Design review of a nanobody against a SWIM-type domain-containing protein

The starting design was a 125-residue nanobody (VHH) with no confidently modelled position on its target, a SWIM-type domain-containing protein from Sulfolobaceae. All structures and binding changes described here were computed, and none was measured in the lab.

Target sequence: MKRGWLFDFGKNIREEIDDGRASRGREYVRNGAVRKIEINPGKIAAQVSGTKLYDVNIYGNTLSEEDKRKVINIINKKGYLSSLLSYKFPTSIIDDLDEEGIELIPRNLSYECTCPDYQRPCKHIYAVYLTAYDIISNNPLLLFKFLGINKEELIYEKGQKIMQEISVKDFQRKYEFPSIKFVNAKPWNKFGNDKEVVKHMYMLIMKTAERKIDELK

Starting design: QVQLQESGGGLVQPGGSLRLSCAASGFTDSFRVMGWFRQAPGKEREFVAASYLLSGRTNYADSVKGRFTISTDNAKNTVYLQMNSLNSGDTAVYYCAAAEGLRGRFLNPSAYEYWGQGTQVTVSS

Residues are numbered sequentially along each chain, not by an antibody scheme. Each step mutated the baseline, meaning the best design up to that point.

Step 1 made Y52R in the binder's CDR2 and R103G in CDR3. With these applied, predicted binding was reduced. One mutation replaced an aromatic ring with a positive charge, and the other removed a positive side chain. Neither design had a reliable pose, so contacts could not explain the drop, and the start remained the baseline.

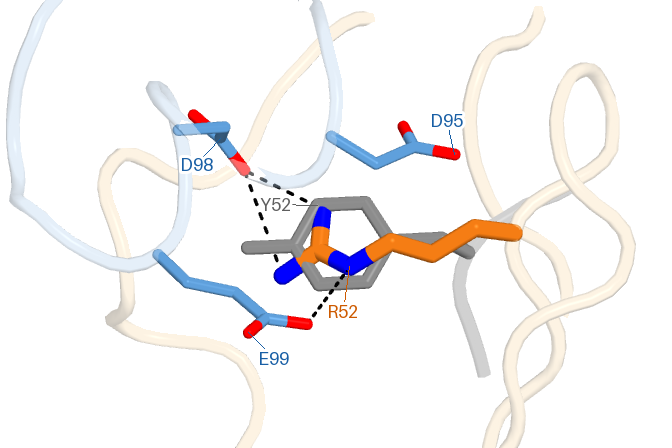
Y52R near target D95, D98 and E99, with the old side chain in gray, the new one in orange and target residues in blue. Each close-up shows one of several predicted models, with close polar atoms joined by dashes; only those that persist from model to model count as bonds in the text.

Step 2 combined R57H in CDR2 with G104N in CDR3, and the variant was predicted to be less able to bind. Histidine is shorter than arginine and mostly uncharged, while asparagine allows the backbone less freedom than glycine. With no settled pose, the cause stayed open, and both were dropped.

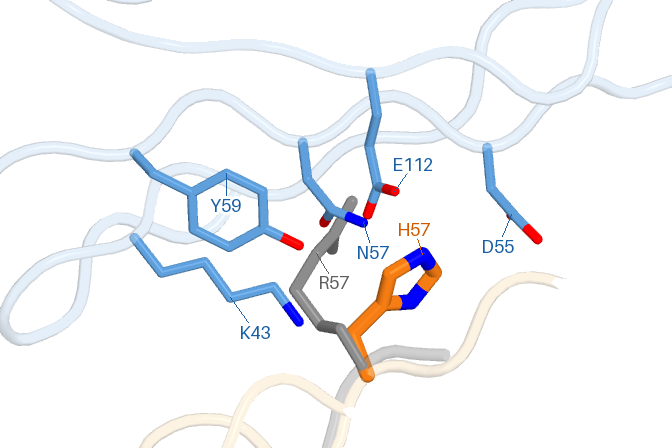
R57H with target K43, D55, N57, Y59 and E112, the old binder laid onto the new pose.

In step 3, E100S and Y112I, when placed in the baseline, shifted predicted binding unfavorably. CDR3 gave up an acid and an aromatic ring for smaller, neutral side chains. There were no dependable contacts to interpret, and the pair was set aside.

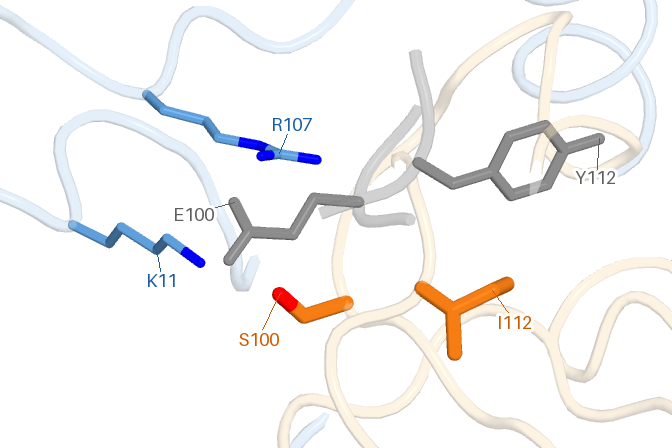
E100S and Y112I with target K11 and R107.

Step 4 changed CDR2 with Y52M and L54Q, and the computed verdict was destabilizing for binding. A flexible, nonpolar side chain replaced the tyrosine, and a polar amide replaced the leucine. The binder still lacked a clear placement, and neither mutation was kept.

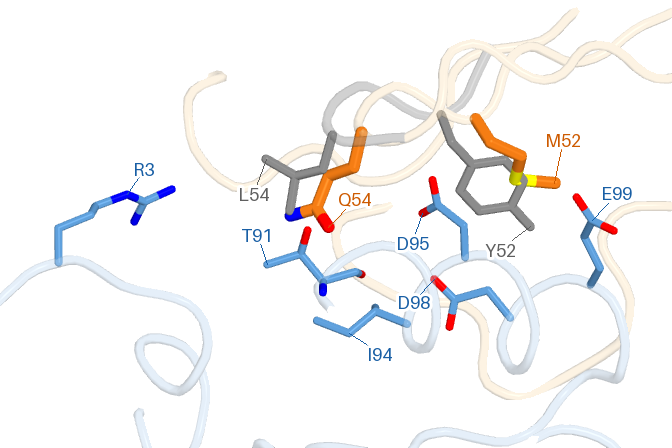
Y52M and L54Q with target R3, T91, I94, D95, D98 and E99.

Step 5 paired F31I in CDR1 with Y52V, which made for a worse predicted binder against the target. Both exchanged aromatic rings for smaller, branched side chains. No trustworthy interface showed whether the lost bulk mattered, and the baseline stood.

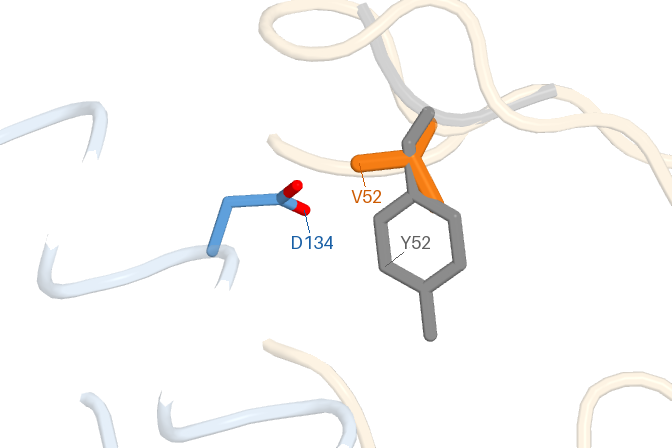
Y52V with target D134, the old binder laid onto the new pose.

With Y52N and E100D applied in step 6, binding was expected to weaken. Asparagine offered hydrogen bonding at shorter reach than tyrosine, and aspartate held the negative charge closer to the backbone. The pose remained uncertain, and both were discarded.

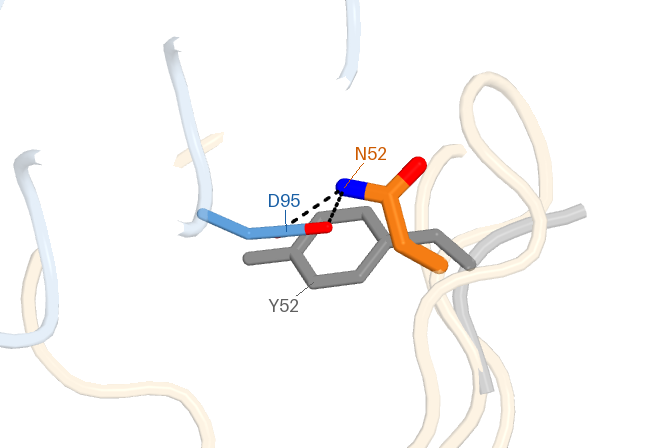
Y52N with target D95, the old binder laid onto the new pose.

The Y52H and E100Y variant of step 7 was modelled as less able to bind the target. It kept a ring at binder position 52 and traded the CDR3 acid for another ring. It too had no firm contacts to explain the result and was not carried forward.

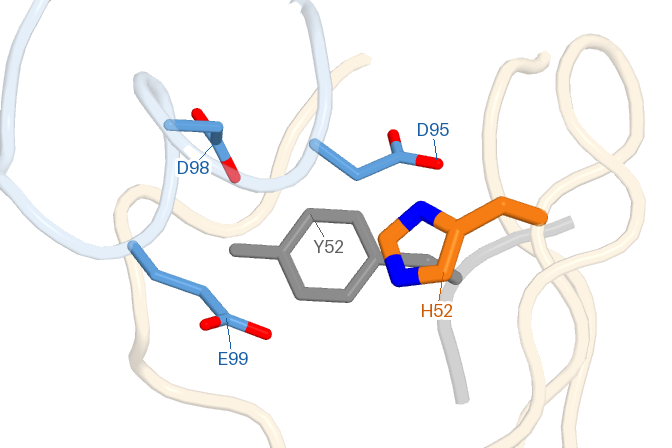
Y52H with target D95, D98 and E99.

In step 8, putting G101T and G104A into the baseline moved predicted binding in an unfavorable direction. Replacing glycines can restrict the shapes CDR3 adopts, but without a credible pose that was only a possible reason. The glycines were retained.

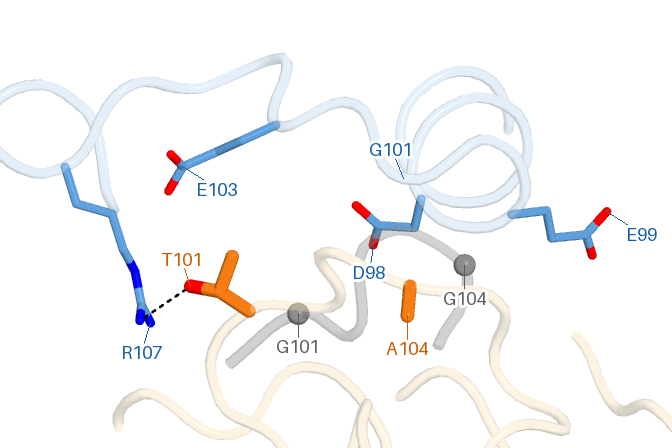
G101T and G104A with target D98, E99, G101, E103 and R107.

Step 9 changed CDR1 with D29E and S30R, and the computed verdict was roughly neutral for binding. Lengthening the acid and adding a positive neighbor did not settle the binder on the target, so the baseline stayed as it was.

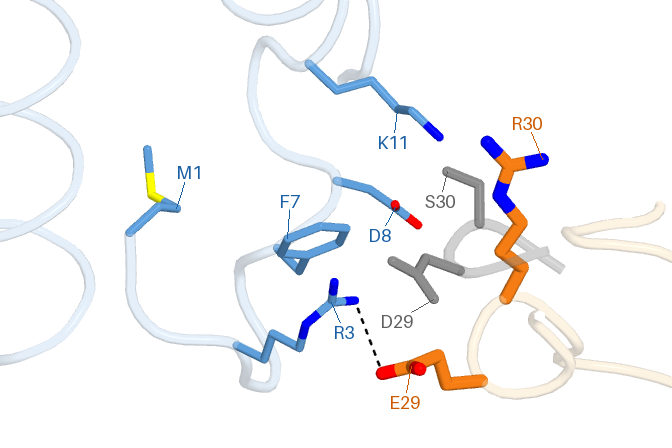
D29E and S30R with target M1, R3, F7, D8 and K11.

Against the target, F31T and R103Y in step 10 made for a poorer predicted binder. CDR1 lost an aromatic ring, while CDR3 gained one at the cost of a positive charge. The placement was too uncertain to support an explanation, and the pair was dropped.

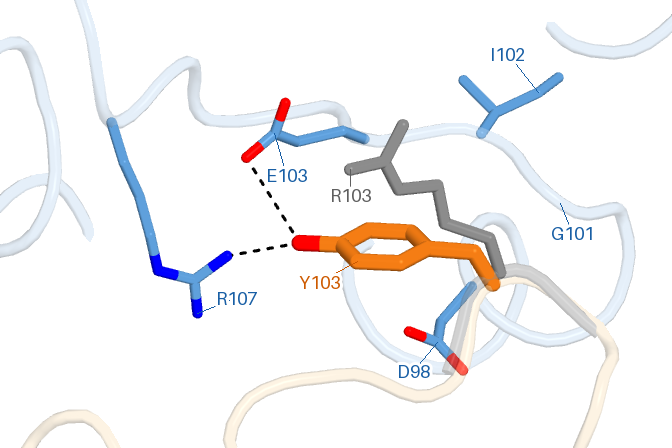
R103Y with target D98, G101, I102, E103 and R107.

With S30I and G104D applied in step 11, predicted binding fell. These put a hydrophobic side chain in CDR1 and an acid in place of a CDR3 glycine, again with no reliable contacts. Every replacement of binder G104 had now fared worse, though always alongside another mutation. The start was still the baseline.

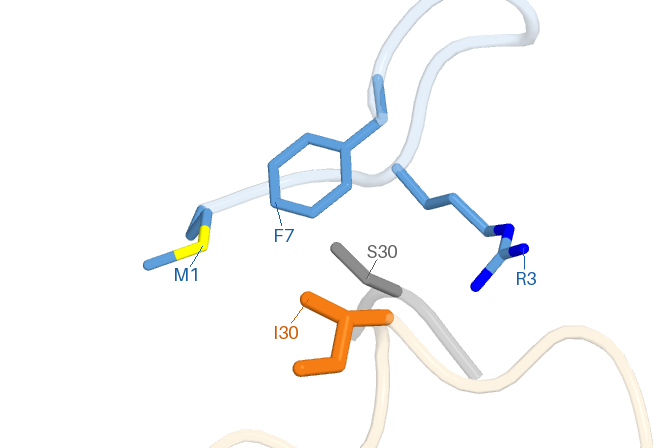
S30I with target M1, R3 and F7, the old binder laid onto the new pose.

Step 12 introduced S55T in CDR2 and L102G in CDR3, and the variant was predicted to be better able to bind. The binder now had a confident pose against the target helix that runs through T91 and E99. Binder T55 rested on target T91 and hydrogen bonded to D95, while the backbone of binder G102 hydrogen bonded to target D98.

Threonine keeps serine's hydroxyl and adds a methyl group, which suits a spot offering both packing and a polar partner. Losing the leucine may have let the CDR3 backbone approach the helix. Neither mutation was tested alone, so they shared the credit and entered the baseline together.

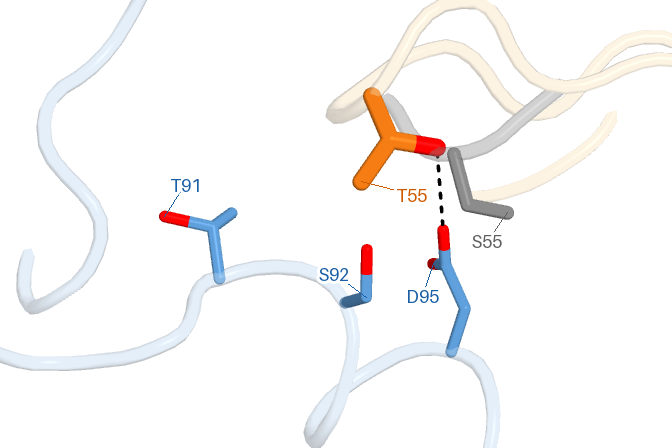
S55T with target T91, S92 and D95.

In step 13, F31L and Y52K, when placed in the new baseline, shifted predicted binding very favorably. Binder Y52 had packed against target D95 and hydrogen bonded to E99. K52 kept the packing and formed a salt bridge with E99, plausibly because lysine can lay its carbon chain along the helix and present its charge to an acid. In CDR1, the backbone hydrogen bond from F31 to target R3 disappeared, and L31 only grazed that residue.

The wider interface adjusted too. Binder T55 gained packing on target D95, and binder G104 formed a hydrogen bond with target D98, backbone to backbone. Binder E100 exchanged a backbone hydrogen bond to target R107 for a salt bridge. Binder R32 no longer sat close to the like charge of R107, and binder F106 lost its packing on target D98.

Both mutations were kept. K52 offered the more direct explanation, but it was never isolated. Y52R had also supplied a positive charge and fared worse, with a different partner mutation and in the unsettled starting design, so charge alone was not shown to be enough.

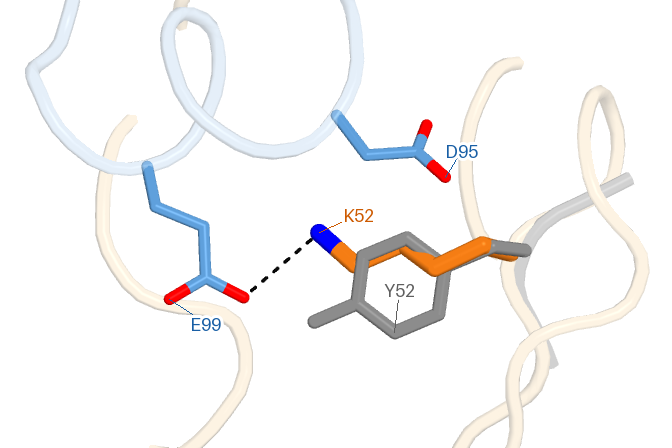
Y52K with target D95 and E99.

Step 14 made S30R and E100R in the binder, and the computed verdict was stabilizing for binding. S30 had hydrogen bonded to target K11. The longer R30 packed on K11, hydrogen bonded to N12 and formed a salt bridge with E15, although it also came near the positive R107. Binder E100 had paired with target R107, whereas R100 made no consistent contact. Elsewhere, binder D29 gained a salt bridge with target K11, and the backbones of binder R105 and target E99 became hydrogen bonded.

The new contacts appeared to outweigh the lost charge pair, and both mutations were carried forward. S30R had brought no gain beside D29E in step 9, which suggested that any benefit depended on the surrounding residues or an established pose.

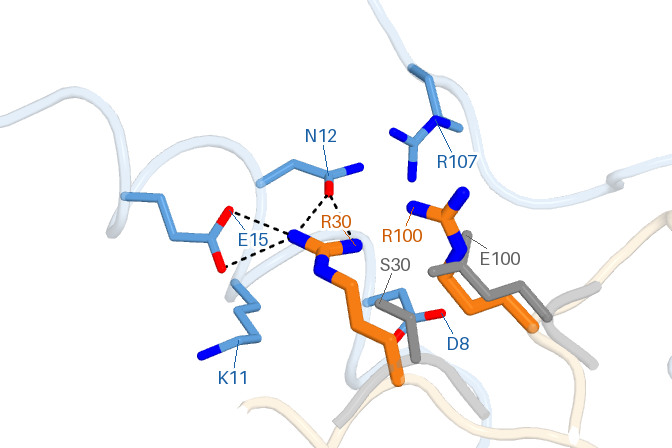
S30R and E100R with target D8, K11, N12, E15 and R107.

Against the target, D29L and L54F in step 15 made for a far worse predicted binder, and the confident pose was lost. Binder D29 had packed on target F7 and K11, formed a salt bridge with K11 and hydrogen bonded through its backbone to R3. Leucine could not supply that charge pairing. Binder L54 had nestled against target T91 and I94, where a rigid phenyl ring may have been too bulky. Either mutation or both could have been responsible, and neither was kept.

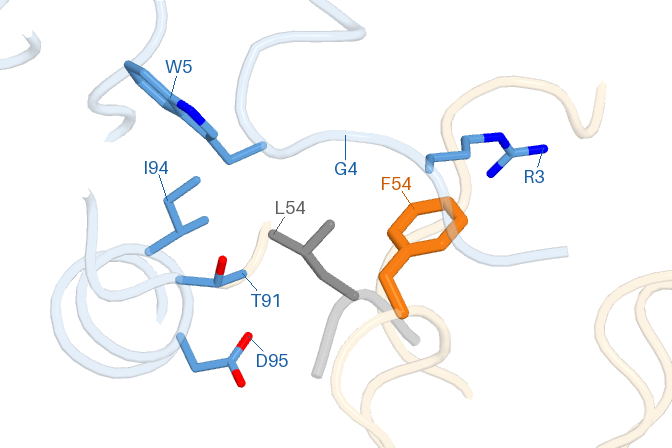
L54F with target R3, G4, W5, T91, I94 and D95, the variant laid onto the earlier design's pose.

The best design overall was the one from step 14, carrying S30R, F31L, Y52K, S55T, E100R and L102G. It had a confident modelled interface and was predicted to bind far better than the start.

Final design: QVQLQESGGGLVQPGGSLRLSCAASGFTDRLRVMGWFRQAPGKEREFVAASKLLTGRTNYADSVKGRFTISTDNAKNTVYLQMNSLNSGDTAVYYCAAARGGRGRFLNPSAYEYWGQGTQVTVSS

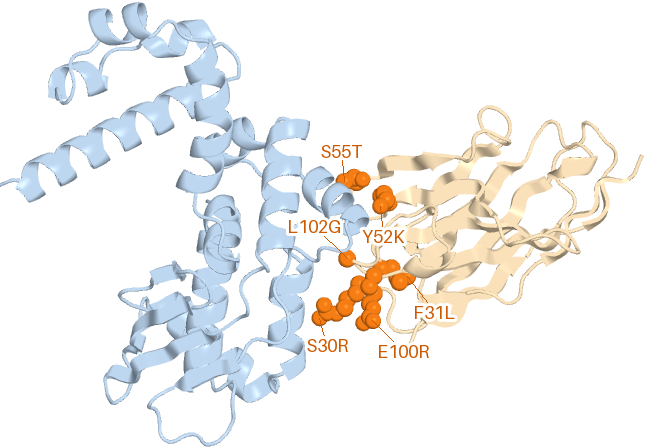
The whole final complex, with the target in pale blue, the binder in pale orange and side chains that differ from the start as orange spheres.

The predictions favored a binder that met the target's acidic helical surface with long, positive side chains. Binder K52 paired with target E99, R57 with D96, R105 with E100, and R32 with D8, D98 and E103. Beside these, they favored compact packing residues, with leucine at binder position 54 against target T91 and I94, and threonine at 55 against T91, S92 and D95. In CDR3, glycines at 102 and 104 offered their backbones to target D98, while F106 lay against target E99.

The target's helix bearing K11 and E15 called for mixed charges, with aspartate at binder position 29 facing K11 and arginine at 30 reaching N12 and E15. Binder positions 31 and 100 contributed little direct contact in the final model. The predictions argued against replacing G104, and most strongly against removing the acid at 29 while enlarging the side chain at 54. Because every mutation was tested in a pair, these preferences were better supported in combination than for any single residue.